Editing a minibinder against a Bdellovibrionota lipoprotein

Our target was a lipoprotein SmpA/OmlA domain-containing protein from Bdellovibrionota.

Target sequence, possibly a single domain: MRLLHICFFLFVACAQIQSESDQLDDIDKVLLVMKTKTTAELVKFFGEPDEISLSDDNKKMKIYRYKKSRVDAYVYGKNRNKISHLTIFFFKDFDNYTYLKKRFEKFKWLEKKLPDNKSGDVASDKYLVEIPERGMQFEYDNHTPKRKVMWIYFE

Starting binder: SEYIKKLAEALKELENELTEDEKKDMKDYFKELFSLIKELAKNKDKKDKMRIVLRIKAVHYNMQDKHDLSEFKEVLEKIDKVIFEIKKENA

Here is the predicted structure of the unmutated complex.
Amino acid sequence: MRLLHICFFLFVACAQIQSESDQLDDIDKVLLVMKTKTTAELVKFFGEPDEISLSDDNKKMKIYRYKKSRVDAYVYGKNRNKISHLTIFFFKDFDNYTYLKKRFEKFKWLEKKLPDNKSGDVASDKYLVEIPERGMQFEYDNHTPKRKVMWIYFE
Amino acid sequence: SEYIKKLAEALKELENELTEDEKKDMKDYFKELFSLIKELAKNKDKKDKMRIVLRIKAVHYNMQDKHDLSEFKEVLEKIDKVIFEIKKENA
């Protein structure tokens, strides 16, 4: 009986650690999906979407929404097997820039300072980063010590 | 598009449902959101518009992550749906 209780507690602790790392794995899953850019790979890694929406305009775009992962994948209308682009939003405002820097530091980063807010209402010190080898784009705000990053755009 | 006006209206609806203390705590989020909507309405380039929409969506998520807004679920879903429609237009 004691051996079963010990195994149960170890299993629970491992499951908790696994659950936290699952939020970080979504970027790895997106990278695999975007190698093929197919809805088959999207469903393989993320399952069935919570919602499939259609574009309202003359473009026949389908959008696969994954609310738990904060992933939206944009799929050409009549060609239902090809992903145009994908966005993922971070759940919490933590040091995402340091994470991205460490994870993708071996690839070439192309940085460009974005123009200030055109309305002039809010000072802006924002940069666009492109990582072409991964089809990645994101922005960071240089006003804070941790350079907040809120989303990643994949194409 | 009509969705930009609908977004401003839905955000105002949420703001009006807040207590004065909640309004004070969330003031900077609403200020940023309305500023971004103003920038979105002025912009004509689709790539710039998409970037602004992504910023709006990020602020909307961050607001919900930092505050318990569960009692406003219906209005939040309306806002999310309108943001999504604007994102679709600029995809």

Every structure and outcome here was computed rather than measured.

We began with binder edits R55F and D65Y, both in helix 3. R55 had rested against target K126 and W151 and formed a salt bridge with E139, while D65 paired with target R70. Predicted affinity fell sharply. No reliable pose emerged, perhaps because aromatic rings could not replace the two charge pairs.

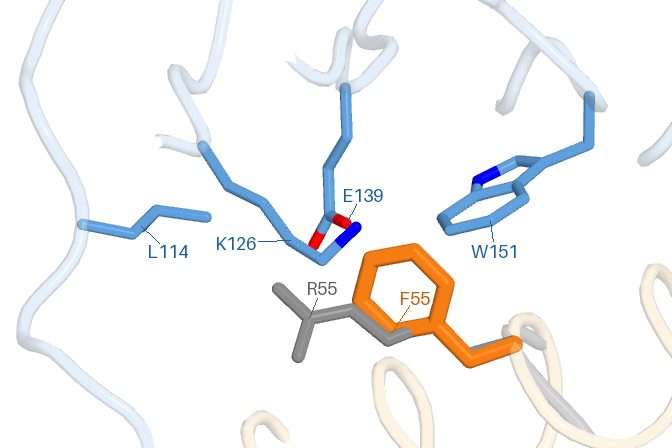
R55F overlaid on the earlier pose, with the old side chain gray, the new one orange, and target residues including K126, E139 and W151 blue. Here and below, any dashes link polar atoms that lie close in one sampled model; the text follows the consensus of the predictions, so the two can differ.

Step two combined Y61W and F84L. Y61 had touched target R70 and F89, and F84, in helix 4, lay against target S53, I63 and R65. The variant ranked far lower. It could not be placed with confidence, and neither edit could be blamed alone.

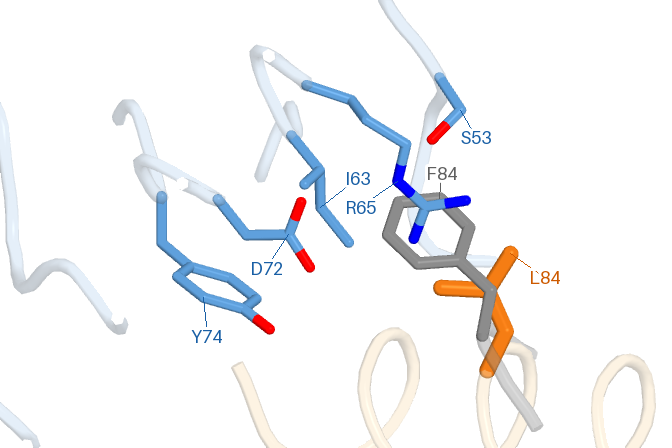
F84L beside target S53, I63 and R65.

Next came E39R and L54Y. E39, in helix 2, had contacted target N117 and S119, and L54 sat on target F89 and W151. The pair was predicted to be harmless but was not kept. R39 retained target N117, and Y54 additionally reached target T87 and Y153, suggesting room for a ring without an evident reward.

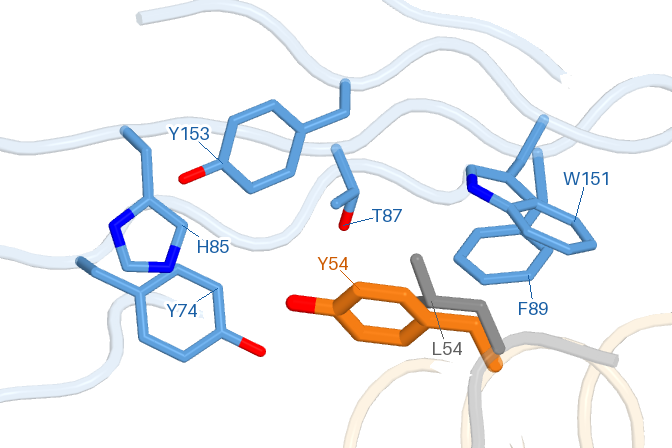
L54Y among target T87, F89, W151 and Y153.

In step four, R55K changed the partner of target E139, and E85F replaced an acid near target D56. This was computed to be strongly unfavorable. Without a dependable pose, we could only infer that any relief of repulsion between acids was outweighed.

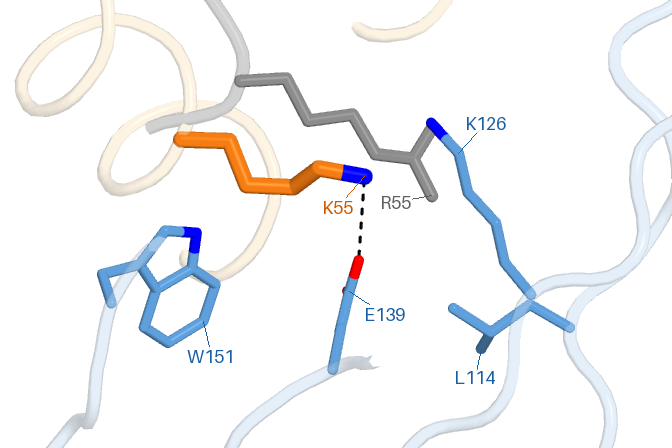
R55K near target K126, E139 and W151.

Step five made E39S, at the hydrogen bond to target S119, and R55E, reversing the charge facing target E139. Predicted affinity fell. S39 only grazed target N117, while E55 paired with target K126 but remained near E139, where repulsion was a plausible cost.

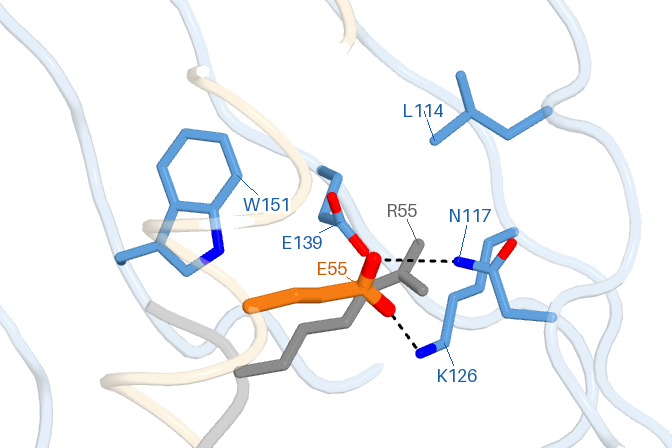
R55E with target K126 and E139.

Y61W returned in step six, at the contact with target R70 and F89, alongside K87M. K87 had paired with target D72 and hydrogen-bonded to target Y74 and T87. The ranking hardly moved, and the current lead stayed. W61 lay against target F89 and K92, while M87 made little contact. New salt bridges elsewhere may have compensated.

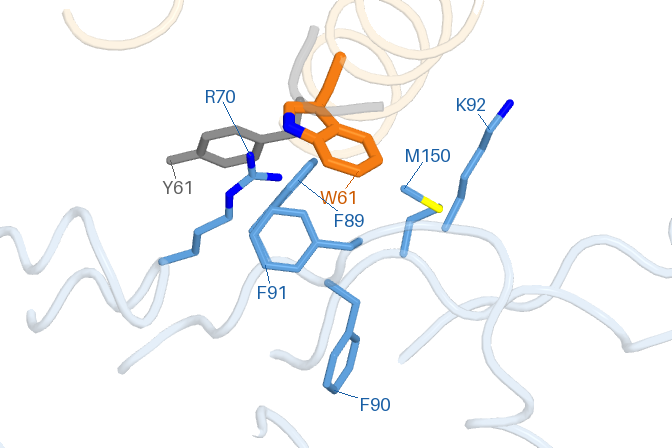
Y61W near target R70, F89 and K92.

Step seven joined E39Q with R55K, altering the partners of target S119 and E139. These edits were expected to hurt badly. Q39 had no lasting contact, and K55 sat near the like charge of target K126 without bridging to E139. Lysine may have lacked arginine's reach and broad charged tip.

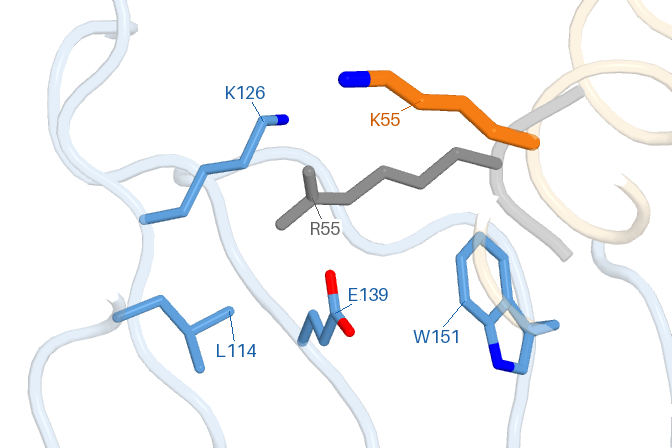
R55K beside target K126 and E139.

In step eight we saw K57Y and D80W. K57 had paired with target D72, touched F89 and sat near R65, the target arginine that binder D80 engaged. The change was computed to be neutral and was left behind. Y57 kept target F89, and W80 found no stable partner. Reduced repulsion and new contacts elsewhere may have offset both lost bridges.

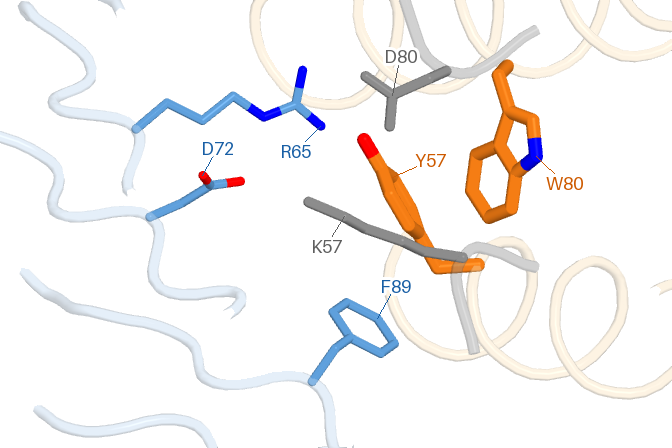
K57Y and D80W with target R65, D72 and F89.

Step nine, R51S with D80Q, replaced the salt-bridge partners of target E139 and R65. It ranked much lower. S51 scarcely reached the target, and Q80 held no contact. Since losing D80 had been tolerated in step eight, shortening R51 seemed the likelier cause.

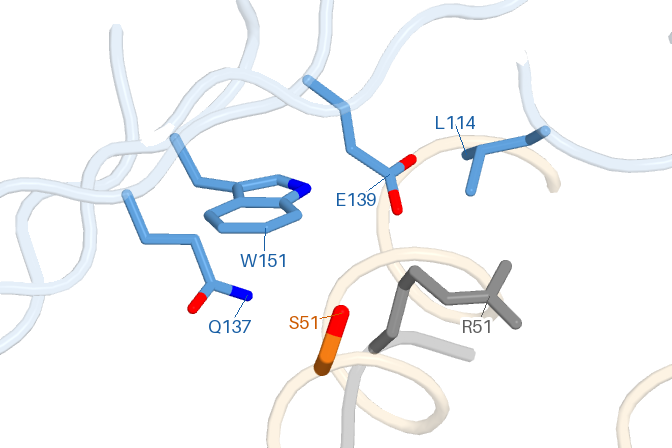
R51S near target Q137, E139 and W151.

Step ten paired Y61W with F84M, changing the rings that met target R70 and F89, and target S53, I63 and R65, respectively. Predicted affinity dropped steeply. As in step two, there was no trustworthy pose to explain why.

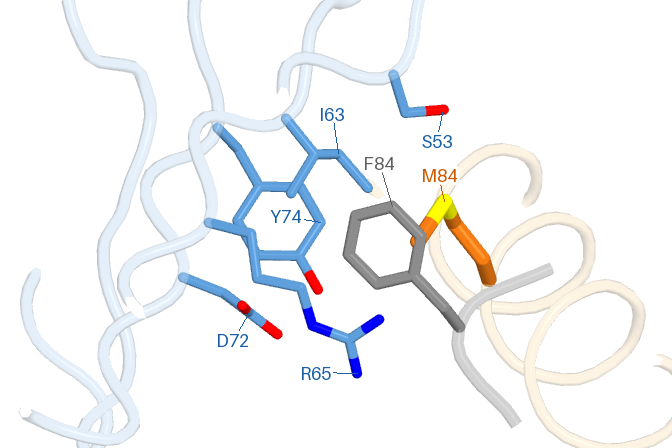
F84M beside target S53, I63 and R65.

Step eleven brought Q64D and F84L. Q64 had no consistent target contact, while F84 rested on target S53, I63 and R65. Predicted affinity rose sharply, and this became the current lead. The binder shifted: L84 met target M61, M50 reached target Y153, R51 touched target L114, and K47 paired with target E130. D64 still had no regular partner. The smaller leucine may have allowed this reseating, but given step two, it could not take the credit alone.

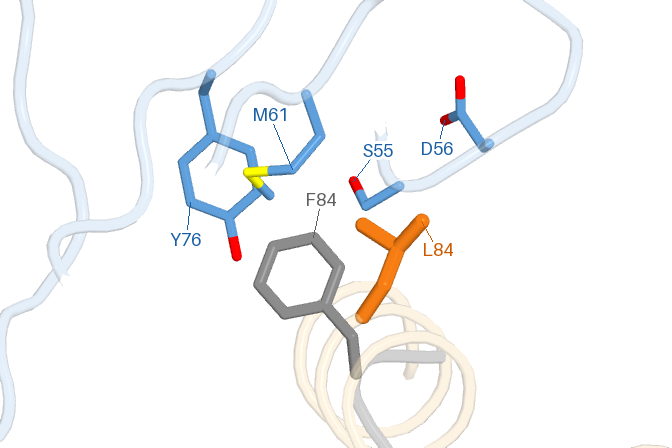
F84L near target S55 and M61, with the old binder overlaid on the new pose.

From there, step twelve tried D65E, at the bridge to target R70, and L84A, at the contact with target M61. They were predicted to be harmless, and the current lead stood. E65 kept the bridge and added target F91, while A84 only brushed target M61. Bulk at binder position 84 appeared dispensable here.

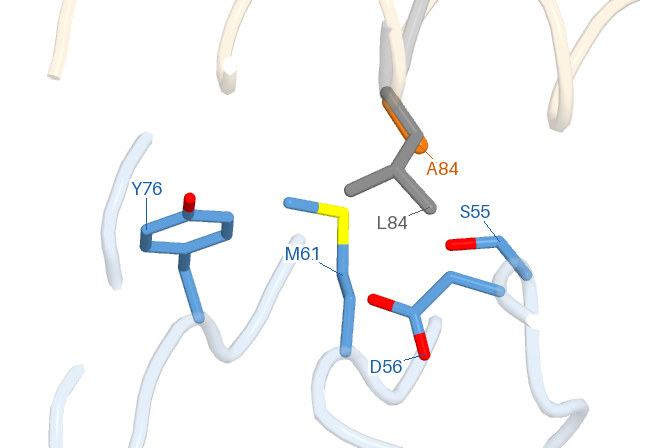
L84A near target S55 and M61.

Step thirteen made L54I and K87R. L54 now lay on target W151 and Y153, and K87 engaged target H85, Y153 and E155. The result was computed to be very unfavorable. I54 added target F89, R87 turned to target D72, Y74 and F89, and the pose moved. Several contacts gained in step eleven disappeared, which probably mattered.

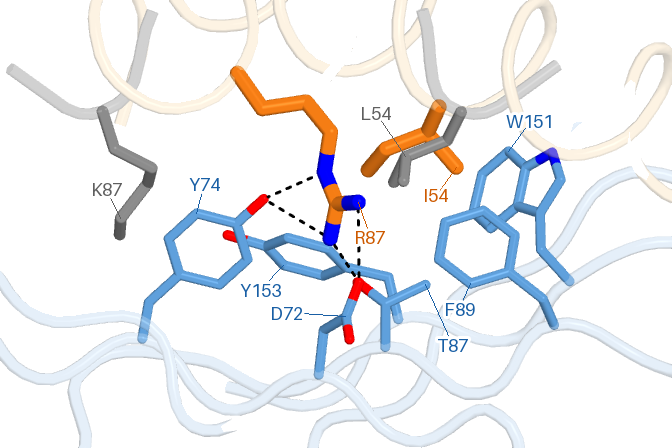
K87R and L54I near target D72, Y74 and W151, with the old binder overlaid on the new pose.

Then came E39H and N62S. E39 had only skimmed target N117, whereas N62 hydrogen-bonded to target R70. The design ranked far below the current lead. H39 stayed peripheral, S62 lost the bond, and the binder shifted, taking R51 off target L114. Serine may have been too short to preserve the arrangement.

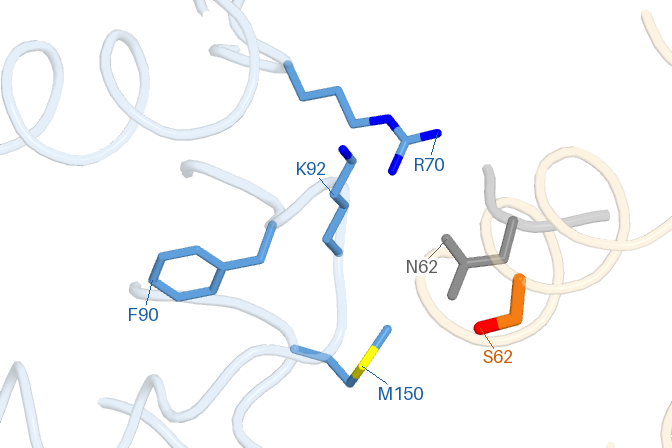
N62S with target R70 and M150.

Step fifteen combined K38M, at a faint contact with target S119, and N62F, again at the bond to target R70. This was predicted to be very harmful. M38 had no settled contact, and F62 leaned on target F91, K92 and M150. That packing apparently could not make up for polar contacts lost here and elsewhere.

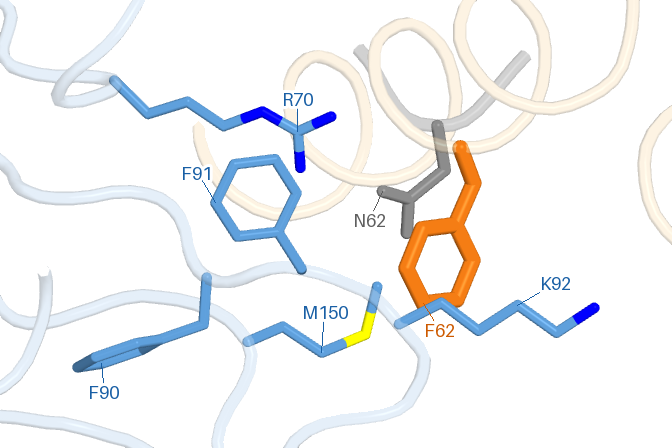
N62F among target R70, F91, K92 and M150.

Step sixteen made A10L in helix 1 and V53A in helix 3, neither position in regular contact with the target. Predicted affinity fell a long way. Both stayed off the interface, yet the pose moved and hydrogen bonds to target D72 and Y74 vanished. Altered packing within the binder was one possible cause.

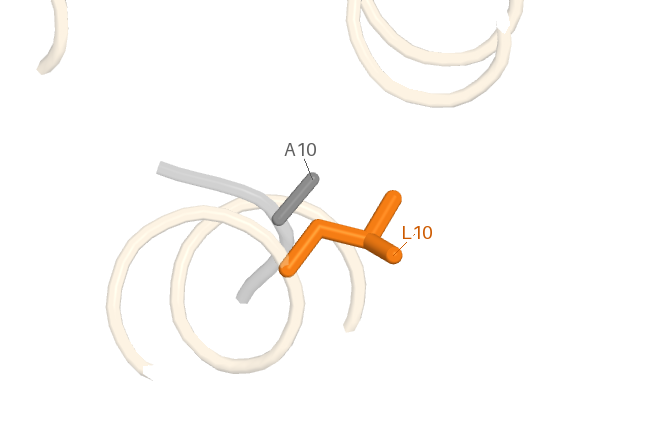
A10L, with the old binder overlaid on the new pose and no target residue close enough to draw.

Step seventeen coupled M50L, on target Y153, with D65E, at the bridge to target R70. The pair was predicted to be helpful and was carried forward. L50 kept target Y153, E65 made only glancing contacts, and binder K73 gained a bridge to target E51. The less flexible leucine may have suited the aromatic surface, though neither edit was tested alone.

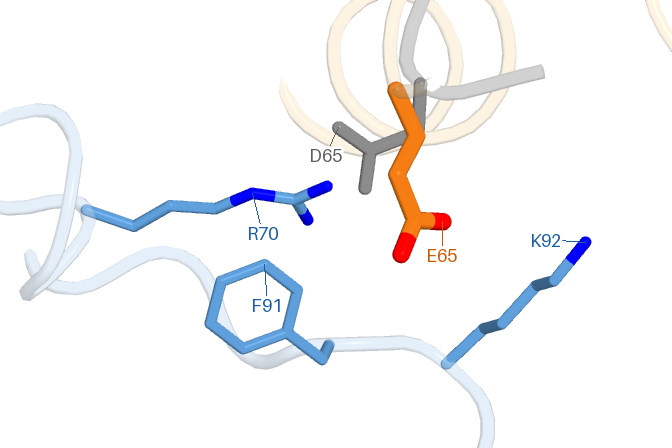
D65E near target R70, F91 and K92.

Step eighteen tried Y61H and K87M. Y61 had hydrogen-bonded with target R70 and D72 and covered F89, while K87 met target H85, Y153 and E155. They were expected to hurt greatly. In a different pose, H61 lay on target F89, F91 and M150, and M87 hardly engaged. Losing both sets of polar contacts was the likely reason.

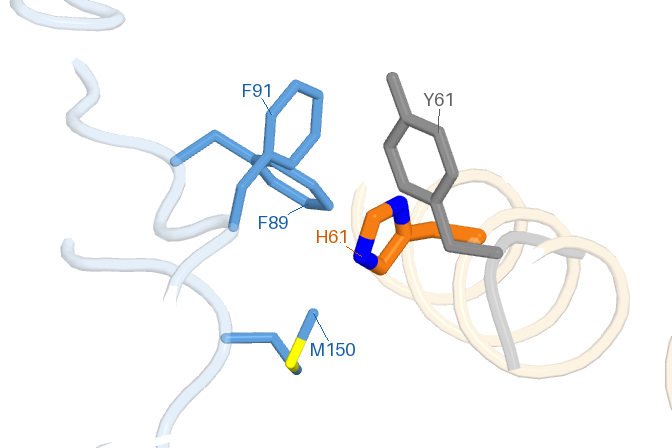
Y61H near target F89, F91 and M150, with the old binder overlaid on the new pose.

The best design was therefore that of step seventeen, carrying M50L, Q64D, D65E and F84L. It ranked far above the start, with a confidently predicted interface.

Final binder: SEYIKKLAEALKELENELTEDEKKDMKDYFKELFSLIKELAKNKDKKDKLRIVLRIKAVHYNMDEKHDLSEFKEVLEKIDKVILEIKKENA

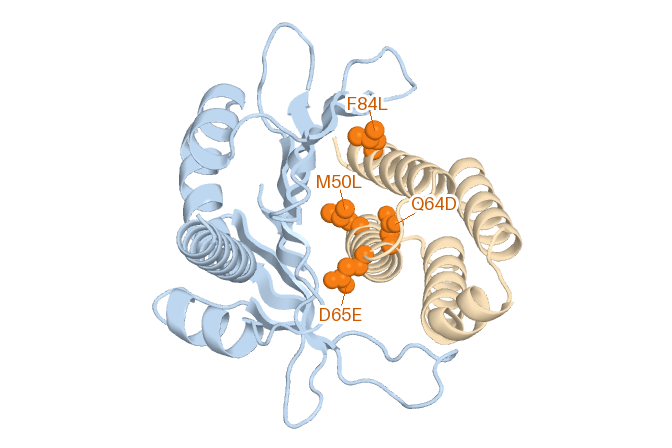
The final complex, with the target pale blue, the binder pale orange and the changed side chains as orange spheres.

So what did this target want? The predictions favored an interface carried by binder helices 3 and 4. On helix 3, they favored leucines at 50 and 54 against the target's W151 and Y153 patch, and arginines at 51 and 55 reaching target E139. They also favored hydrogen-bonding side chains, tyrosine at 61 and asparagine at 62, facing target D72 and R70.

On helix 4, the preferred pose used lysine at 87 to meet target Y153 and E155, and a side chain smaller than phenylalanine at 84, though shrinking it paid off only alongside Q64D. The predictions argued against replacing either arginine, combining tryptophan at 61 with a smaller residue at 84, or assuming that conservative swaps and edits away from the interface were safe. Because every step changed two residues, each single-position preference remained an inference.